# A minibinder for an Actinoalloteichus polyketide cyclase / dehydrase and lipid transport protein

Target sequence: MSGANSVAAEWISYLDSQAVELSVEVAAERIALVGGRSDVAAAVRVEVARTDTADLLDMLGRGRFLDLPAVQDGEPRRLRLERQATGVEVAVLRLRHDDLVARWLVAARYVPALLAALRNALTELDTREALAGLEVS

Starting binder sequence: GVLEYEEDDREIYVYKEFENRRGDVYSVEIRYDFDDRDDDDTFPLRLMYDSRRAFDDFEDYVARNIPGFRLDGNRLRRLDPNFGIRDFFRDLRR

A model of the two together, with the target as the first chain:
């Protein structure tokens, strides 16, 4: 019932913004951010390798600008975060010409909840790896 | 110049101010964790920039000033097997 793995955010376009839910999901060796628009458009799901998620935590806690490799729709993308006065902007971009796939604004008051969701996702991922190691052979 | 430098058997950390070709000053935090080695020729760096401009400028800085390496996003690629990660950080600190 609670949104423990998600936070409220705004999907930013050139002309307006729309309220969305930004969720954190765990996949094999990856963490995903999933955000949808309230219109008919499908949610955007961007994956970041586990080894890069420590930077996401640092960024949400204290960083100013971060750029990471990512995957969305099976294609290489960039995940960029930039601290604003009002919160943290999260953008998913195509490699060529930095064309925008999605842009979310997480208001400052919700950033701690997103940070907690990411920490929980990392803990879950580490647990899965430990259990997989116990199933050797 | 170098604002902060720390090194132990777990990680190397540099926080440095740089100057781009136009004379603008930017800063980057650069960290490498020895346990994060991906393969023999790629070093995953943890990079935190003071701005988007710094992100753009730092890749150029590495290409122009640090022999034997190229930066591809947050992955430092070794172009010559005779160079090691400590060489990168020694040259970075100059």
């Amino acid at each position: 019932m609670s949104g423990a793995n998600s936070v409220a955010a705004e999907w930013i376009s050139y002309l307006d913004s729309q309220a969305v839910e930004l969720s954190v999901e765990v996949a094999a060796e990856r963490i995903a951010l999933v955000g949808g628009r309230s219109d008919v458009a499908a949610a955007v799901r961007v994956e970041v390798a586990r080894t890069d998620t420590a930077d996401l935590l640092d960024m949400l806690g204290r960083g100013r600008f971060l750029d990471l490799p990512a995957v969305q729709d099976g294609e290489p993308r960039r995940l960029r975060l930039e601290r604003q006065a009002t919160g943290v902007e999260v953008a998913v971009l195509r490699l060529r010409h930095d064309d925008l796939v999605a842009r979310w604004l997480v208001a400052a008051r919700y950033v701690p909840a997103l940070l907690a969701a990411l920490r929980n996702a990392l803990t879950e991922l580490d647990t899965r790896e430990a259990l997989a190691g116990l199933e050797v052979s | 110049g170098v604002l902060e430098y720390e090194e132990d058997d777990r990680e190397i950390y540099v926080y440095k101010e740089f100057e781009n070709r136009r004379g603008d000053v930017y800063s980057v935090e650069i960290r490498y964790d020895f346990d994060d080695r991906d393969d023999d020729d790629t070093f995953p760096l943890r990079l935190m920039y003071d701005s988007r401009r710094a992100f753009d400028d730092f890749e150029d800085y590495v290409a122009r000033n640090i022999p034997g390496f190229r930066l591809d996003g947050n992955r430092l690629r070794r172009l010559d097997p005779n160079f090691g990660i400590r060489d990168f950080f020694r040259d970075l600190r100059r």

All structures and binding outcomes here come from computed predictions, not from measurements.

## Strand 4 and its surroundings

Trial 1 makes the change p.Arg46Gln in strand 4 of the binder. Versus the parent, the best design so far, the variant is probably a much weaker binder. Arg46 rests against the target's Asp55, whereas the variant has no reliable modelled position on the target. Losing a positive charge beside an acidic residue may contribute. The starting design remains the parent.

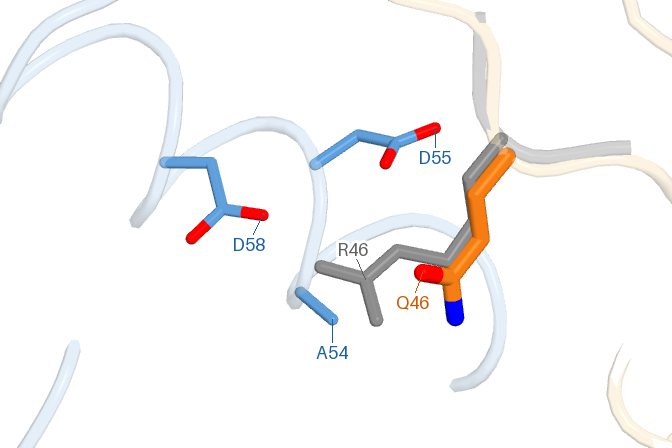
The p.Arg46Gln change near target Ala54, Asp55 and Asp58, with the old side chain gray, the new one orange and target residues blue. The close-ups each come from a single predicted structure, whose polar contacts are dashed; the discussion ignores those that don't recur across predictions.

Trial 2 combines p.Leu45Lys and p.Met48Asn in strand 4 with p.Arg52Asp in helix 1. The variant is predicted to engage the target far less strongly than the parent does. Leu45 only grazes target Asp55, but Met48 lies against target Asp58, Met59, Gly63 and Leu66, and Arg52 against target Phe65. Shortening those last two side chains could remove useful packing, though no dependable complex emerges to show it. The changes are dropped.

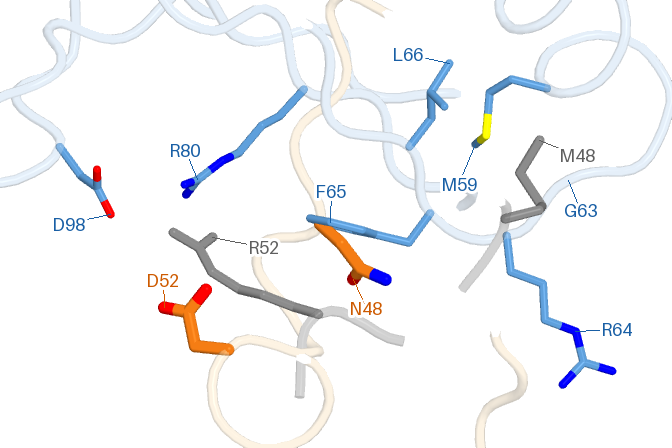
The p.Met48Asn and p.Arg52Asp changes, overlaid on the parent's pose near target Met59, Phe65, Leu66 and Arg80.

Trial 3 introduces p.Arg46Tyr and p.Met48Gln, along with p.Ser51Gly in the loop after strand 4. It would seem that these changes leave predicted affinity far lower. Tyrosine removes the charge beside target Asp55, glutamine brings a polar amide to a partly greasy patch, and glycine may loosen a loop that brushes target Phe65. The variant's placement is uncertain, the effects cannot be separated, and the parent stays.

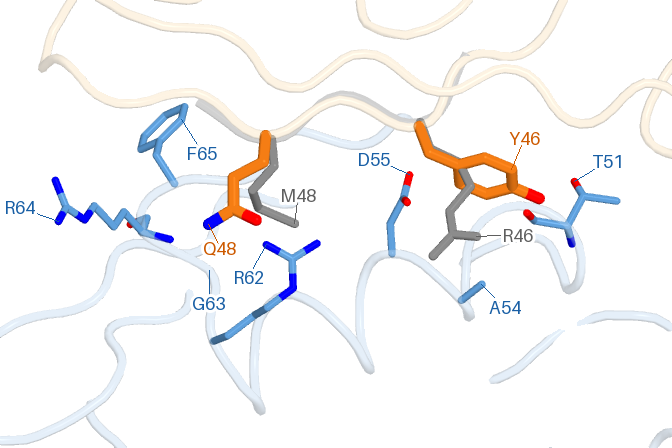
The p.Met48Gln and p.Arg46Tyr changes, overlaid on the parent's pose near target Asp55, Arg62 and Phe65.

Trial 4 evaluates p.Phe43Thr in strand 4, p.Tyr49Arg in the following loop and p.Glu59Asp in helix 1, which together hurt predicted binding severely. Of the original residues, only Tyr49 holds a steady contact, lying against target Phe65 and forming a backbone hydrogen bond with it. Arginine may suit that site poorly, or the other changes may disturb the binder's fold. No convincing complex is modelled, and nothing is kept.

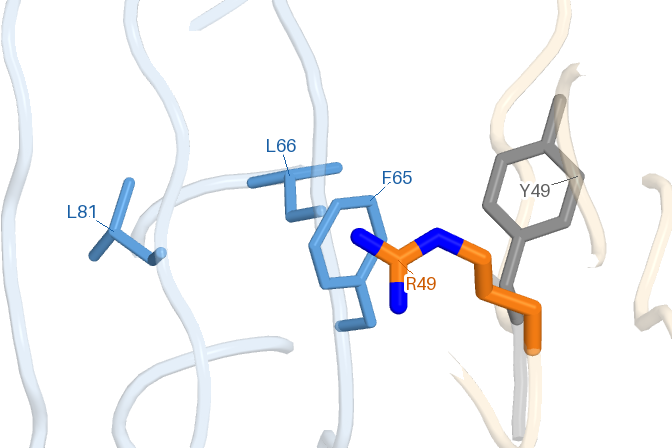
The p.Tyr49Arg change, overlaid on the parent's pose near target Phe65, Leu66 and Leu81.

Trial 5 tests p.Leu45Lys alone. Due to this change, the modelled interaction is badly undermined. Leu45 has only a glancing contact with target Asp55, so the contacts do not explain why the variant loses its defined position. The leucine may instead support the binder's own structure, and its replacement could be enough to account for trial 2. It stays in the parent.

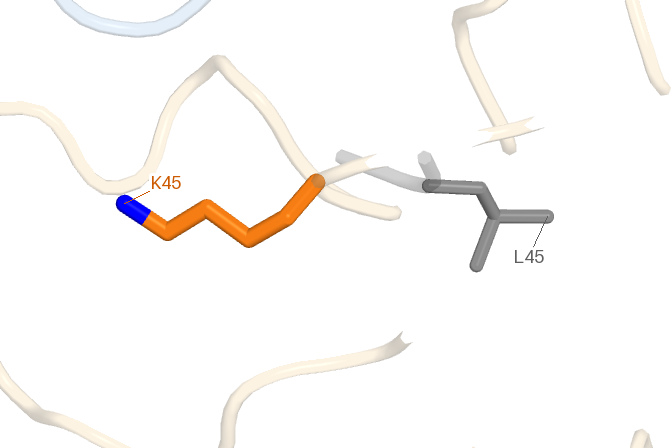
The p.Leu45Lys change, overlaid on the parent's pose, with no target residue close enough to be drawn.

Trial 6 joins p.Leu45Trp and p.Tyr49Trp to p.Arg75Lys in strand 6. The variant is expected to bind the target much worse. The parent's Arg75 forms a salt bridge with target Asp52, and lysine keeps the charge but offers fewer hydrogen bond donors. The bulky tryptophans might also crowd strand 4 and the backbone pairing with target Phe65. With no trustworthy complex, the cause stays open, and the parent is retained.

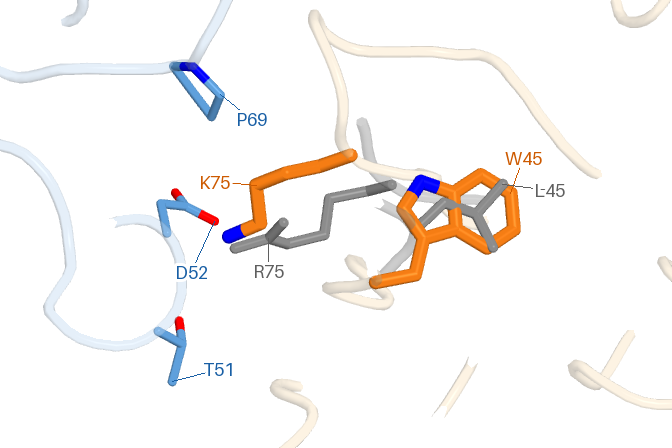
The p.Arg75Lys and p.Leu45Trp changes, shown with target Thr51, Asp52 and Pro69.

## Helix 1 and the neighbouring strands

Trial 7 makes the single change p.Phe55Tyr in helix 1. Compared with the parent, this variant is probably the weaker binder. Both rings sit against target Phe65 and Asp67, and the new hydroxyl adds a hydrogen bond to Asp67. A hydrogen bond is not automatically a gain, because both partners must first give up bound water. That cost may outweigh the benefit here, and Phe55 is kept.

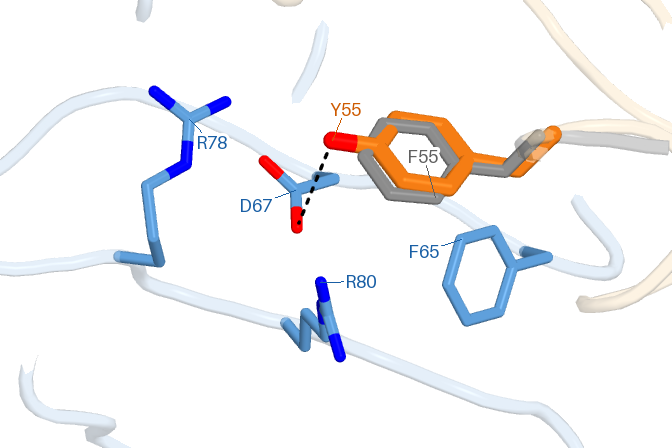
The p.Phe55Tyr change, shown with target Phe65, Asp67, Arg78 and Arg80.

Trial 8 combines p.Arg46Gln, p.Met48Glu and p.Arg52Thr. In the prediction, the variant engages the target far less strongly than the parent does. It finds no settled position, as with p.Arg46Gln alone, so little can be learned about the other changes. Glutamate would bring a negative charge near target Asp58, and threonine would offer less surface to target Phe65. None of the changes is adopted.

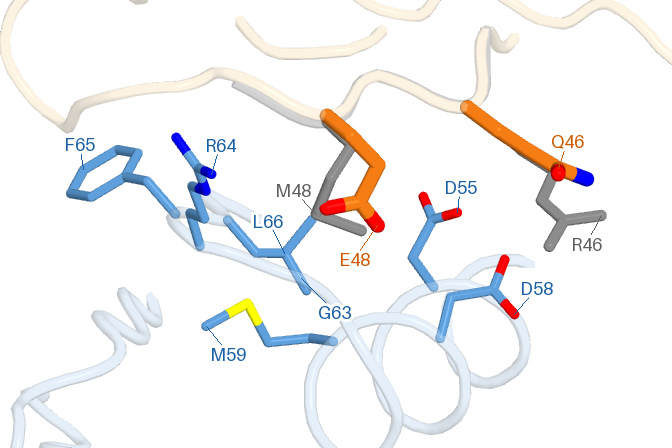
The p.Met48Glu and p.Arg46Gln changes, overlaid on the parent's pose near target Asp55, Asp58, Met59 and Leu66.

Trial 9 brings together p.Glu29Pro in strand 3, p.Arg46Asn and p.Phe55His. These changes appear to leave predicted affinity lower. Proline, a poor fit for most strands, gives up the salt bridge from Glu29 to target Arg62. Asn46 hydrogen bonds to target Asp55, His55 keeps the ring contacts and hydrogen bonds to target Asp67, and the binder's Arg52 gains a salt bridge with target Asp98.

A complex can therefore still be modelled without a charge at position 46. As in trial 7, however, extra polar contacts bring no net gain, and the parent stands.

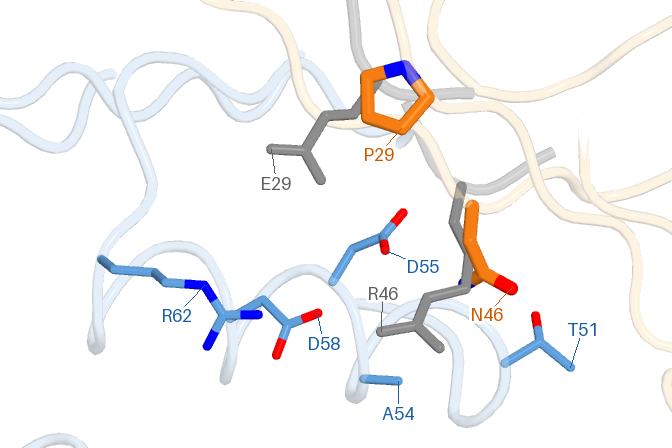
The p.Arg46Asn and p.Glu29Pro changes, shown with target Asp55, Asp58 and Arg62.

Trial 10 evaluates p.Arg52Leu, which greatly hurts predicted binding. Arg52 lies against target Phe65 but also close to the like charge of target Arg80. Leucine removes that possible repulsion, yet the variant cannot be placed with confidence. Arginine's reach and flat, charged tip may matter more, since they suit an aromatic neighbour and acidic residues beyond it. Arg52 is retained.

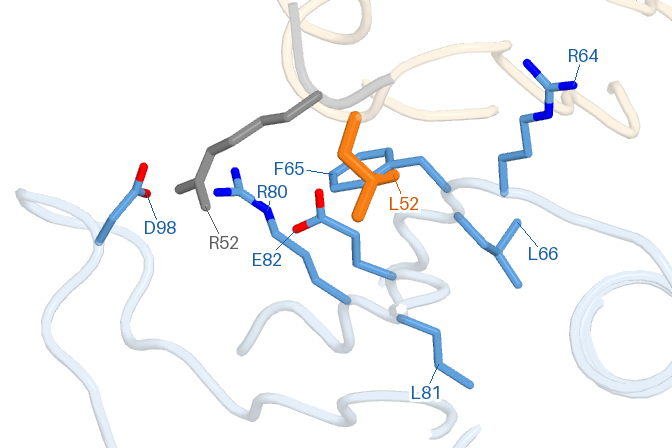
The p.Arg52Leu change, overlaid on the parent's pose near target Phe65, Arg80, Glu82 and Asp98.

## Along the target's strand at Phe65 and Asp67

Trial 11 introduces p.Leu47Phe in strand 4, with p.Tyr49Ala and p.Ser51Asp in the following loop. Due to these changes, the predicted interaction is reinforced. Leu47 merely skims target Asp55 and Leu66, whereas Phe47 forms a backbone hydrogen bond with target Asp67. Ala49 preserves both the backbone bond and the packing with target Phe65, so those contacts do not need a ring. Asp51, like the serine before it, only brushes Phe65.

The binder seems to pair more fully with the target's strand, although no single change can take the credit. This variant becomes the parent.

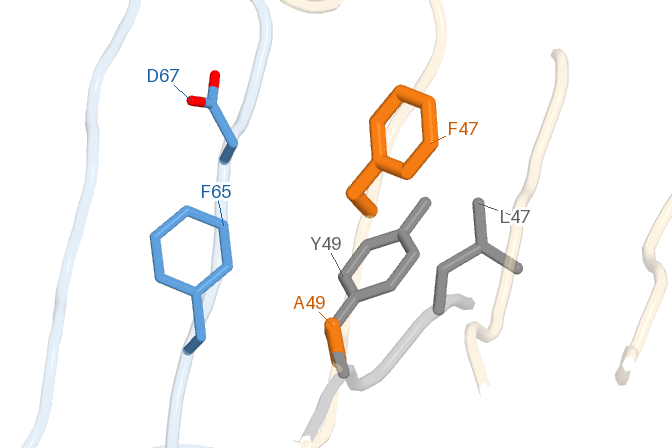
The p.Tyr49Ala and p.Leu47Phe changes, shown with target Phe65 and Asp67.

Trial 12 makes the changes p.Glu29Asp, p.Asp51Glu and, in the loop before strand 6, p.Asn74Gln. The variant is predicted to bind much worse. In the new parent, Glu29 and Asp51 hardly meet the target. Asn74, which originally bonded to target Asp52, now hydrogen bonds to target Asp67 and the backbone of Leu68, and rests against Arg78. A longer amide could miss that geometry, but the variant yields no reliable complex to confirm this. The parent is unchanged.

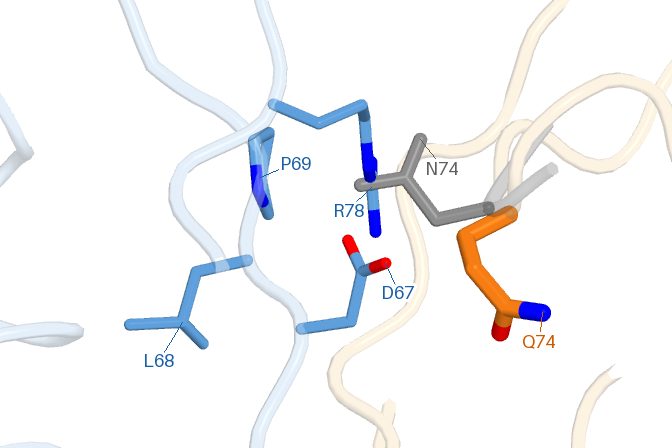
The p.Asn74Gln change, shown with target Asp67, Leu68, Pro69 and Arg78.

## Strand 3 and the adjoining interface

Trial 13 tests p.Asp33Tyr in strand 3. Versus the parent, the variant is probably the stronger binder. Asp33 has no lasting contact with the target, while Tyr33 settles against target Thr51 and hydrogen bonds to its backbone. The longer side chain plausibly extends the interface, and it also removes a negative charge near target Asp52. The change is carried forward.

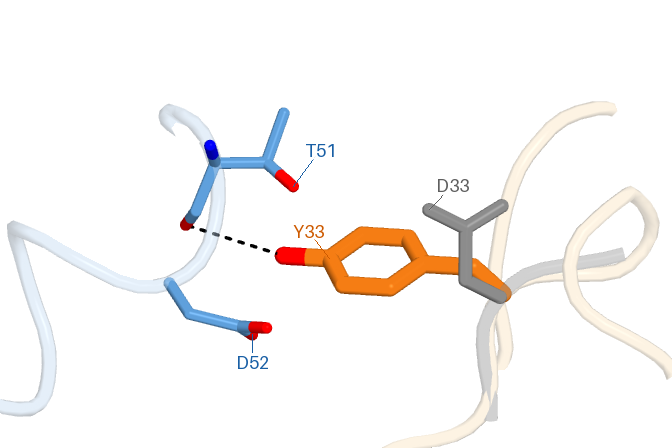
The p.Asp33Tyr change, shown with target Thr51 and Asp52.

Trial 14 combines p.Phe47Leu, p.Ala49Arg and p.Asp51Ser. The variant is expected to engage the target far less strongly than the parent does. Positions 47 and 51 return to their starting residues, and the parent's backbone pairing with target Phe65 and Asp67 gives way to an uncertain placement. Arg49 also appears in trial 4, which casts suspicion on it, but it is never tested alone. These changes are discarded.

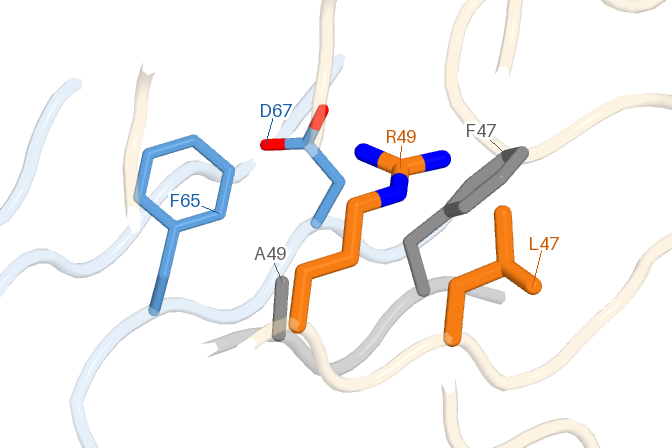
The p.Ala49Arg and p.Phe47Leu changes, shown with target Phe65 and Asp67.

Trial 15 introduces p.Asp24Arg and p.Tyr26Lys in strand 3 and p.Asn82Ser in a loop. It would seem that they leave predicted affinity higher. None of these positions touches the target consistently, before or after, so direct contacts do not explain the gain. Elsewhere, the binder's Arg77 no longer sits close to target Arg96, which may ease repulsion. All three changes pass into the parent.

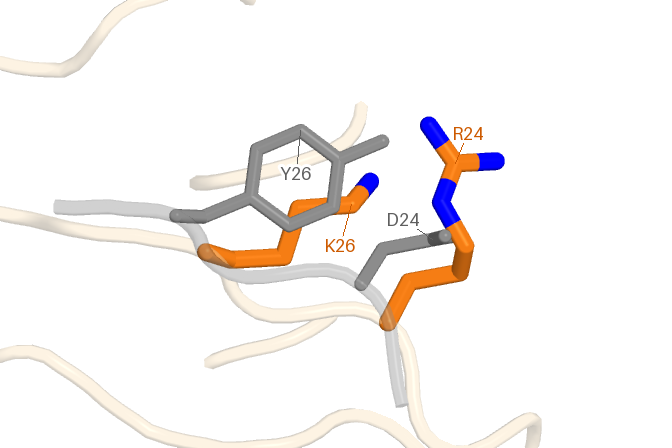
The p.Asp24Arg and p.Tyr26Lys changes, with no target residue close enough to be drawn.

Trial 16 evaluates p.Met48His, p.Asp51Gln and p.Arg75Lys, which together sharply hurt predicted binding. Met48 is by now a marginal contact, whereas His48 lies against target Asp55 and Leu66 and hydrogen bonds to Asp55. Position 51 still only grazes target Phe65. The parent's Arg75 rests on target Pro69 and Leu95 and bonds to the backbone of target Arg77, but Lys75 keeps only faint contact with target Pro76 and Leu95.

The binder also loses its salt bridge from Arg31 to target Asp55 and its hydrogen bond from Tyr33 to target Thr51. The new bond apparently cannot offset these losses, and the parent is kept.

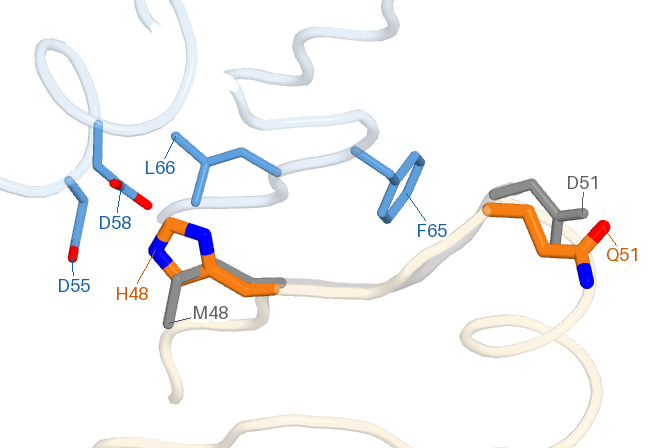
The p.Met48His and p.Asp51Gln changes, shown with target Asp55, Asp58, Phe65 and Leu66.

## The interface as a whole

The best design is the trial 15 variant, which also carries the changes from trials 11 and 13. It is predicted to bind far better than the starting design, with a confidently modelled interface.

Final binder sequence: GVLEYEEDDREIYVYKEFENRRGRVKSVEIRYYFDDRDDDDTFPLRFMADDRRAFDDFEDYVARNIPGFRLDGNRLRRLDPSFGIRDFFRDLRR

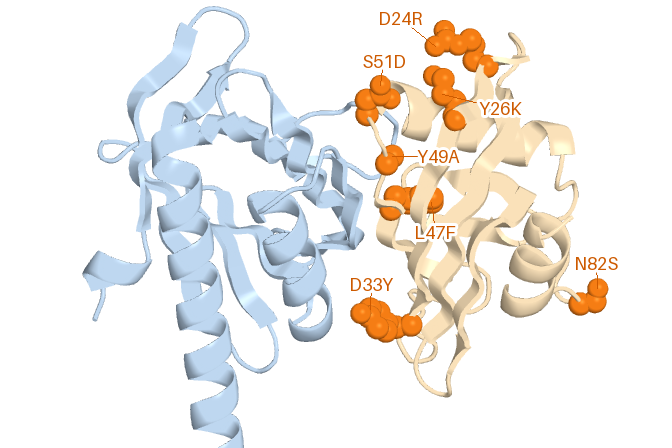
The final complex, with the target pale blue, the binder pale orange and side chains that differ from the start as orange spheres.

The predictions favor a binder that pairs its backbone with the target's strand, through Phe47 to target Asp67 and Ala49 to target Phe65. A small side chain suffices at position 49. Beside this pairing, they favor phenylalanine at 55 and arginine at 52, both against target Phe65, with Arg52 also forming a salt bridge to target Glu82.

At the target's acidic helix, the favored design places Arg31 against Asp55 and Arg46 against Asp52, while Tyr33 reaches Thr51. Around target Pro69, it uses Pro44 and Arg46 for packing, the short amide of Asn74 for hydrogen bonds, and the long side chain of Arg75 for both.

The predictions disfavor lysine at 45, glutamine at 46, leucine at 52 and tyrosine at 55, each tested alone in the starting design. Polar replacements for Met48, arginine at 49, glutamine at 74 and lysine at 75 are also suspect, though only from combined changes. Overall, the predictions favor extending the interface while preserving its existing contacts, and an added hydrogen bond does not by itself signal a better design.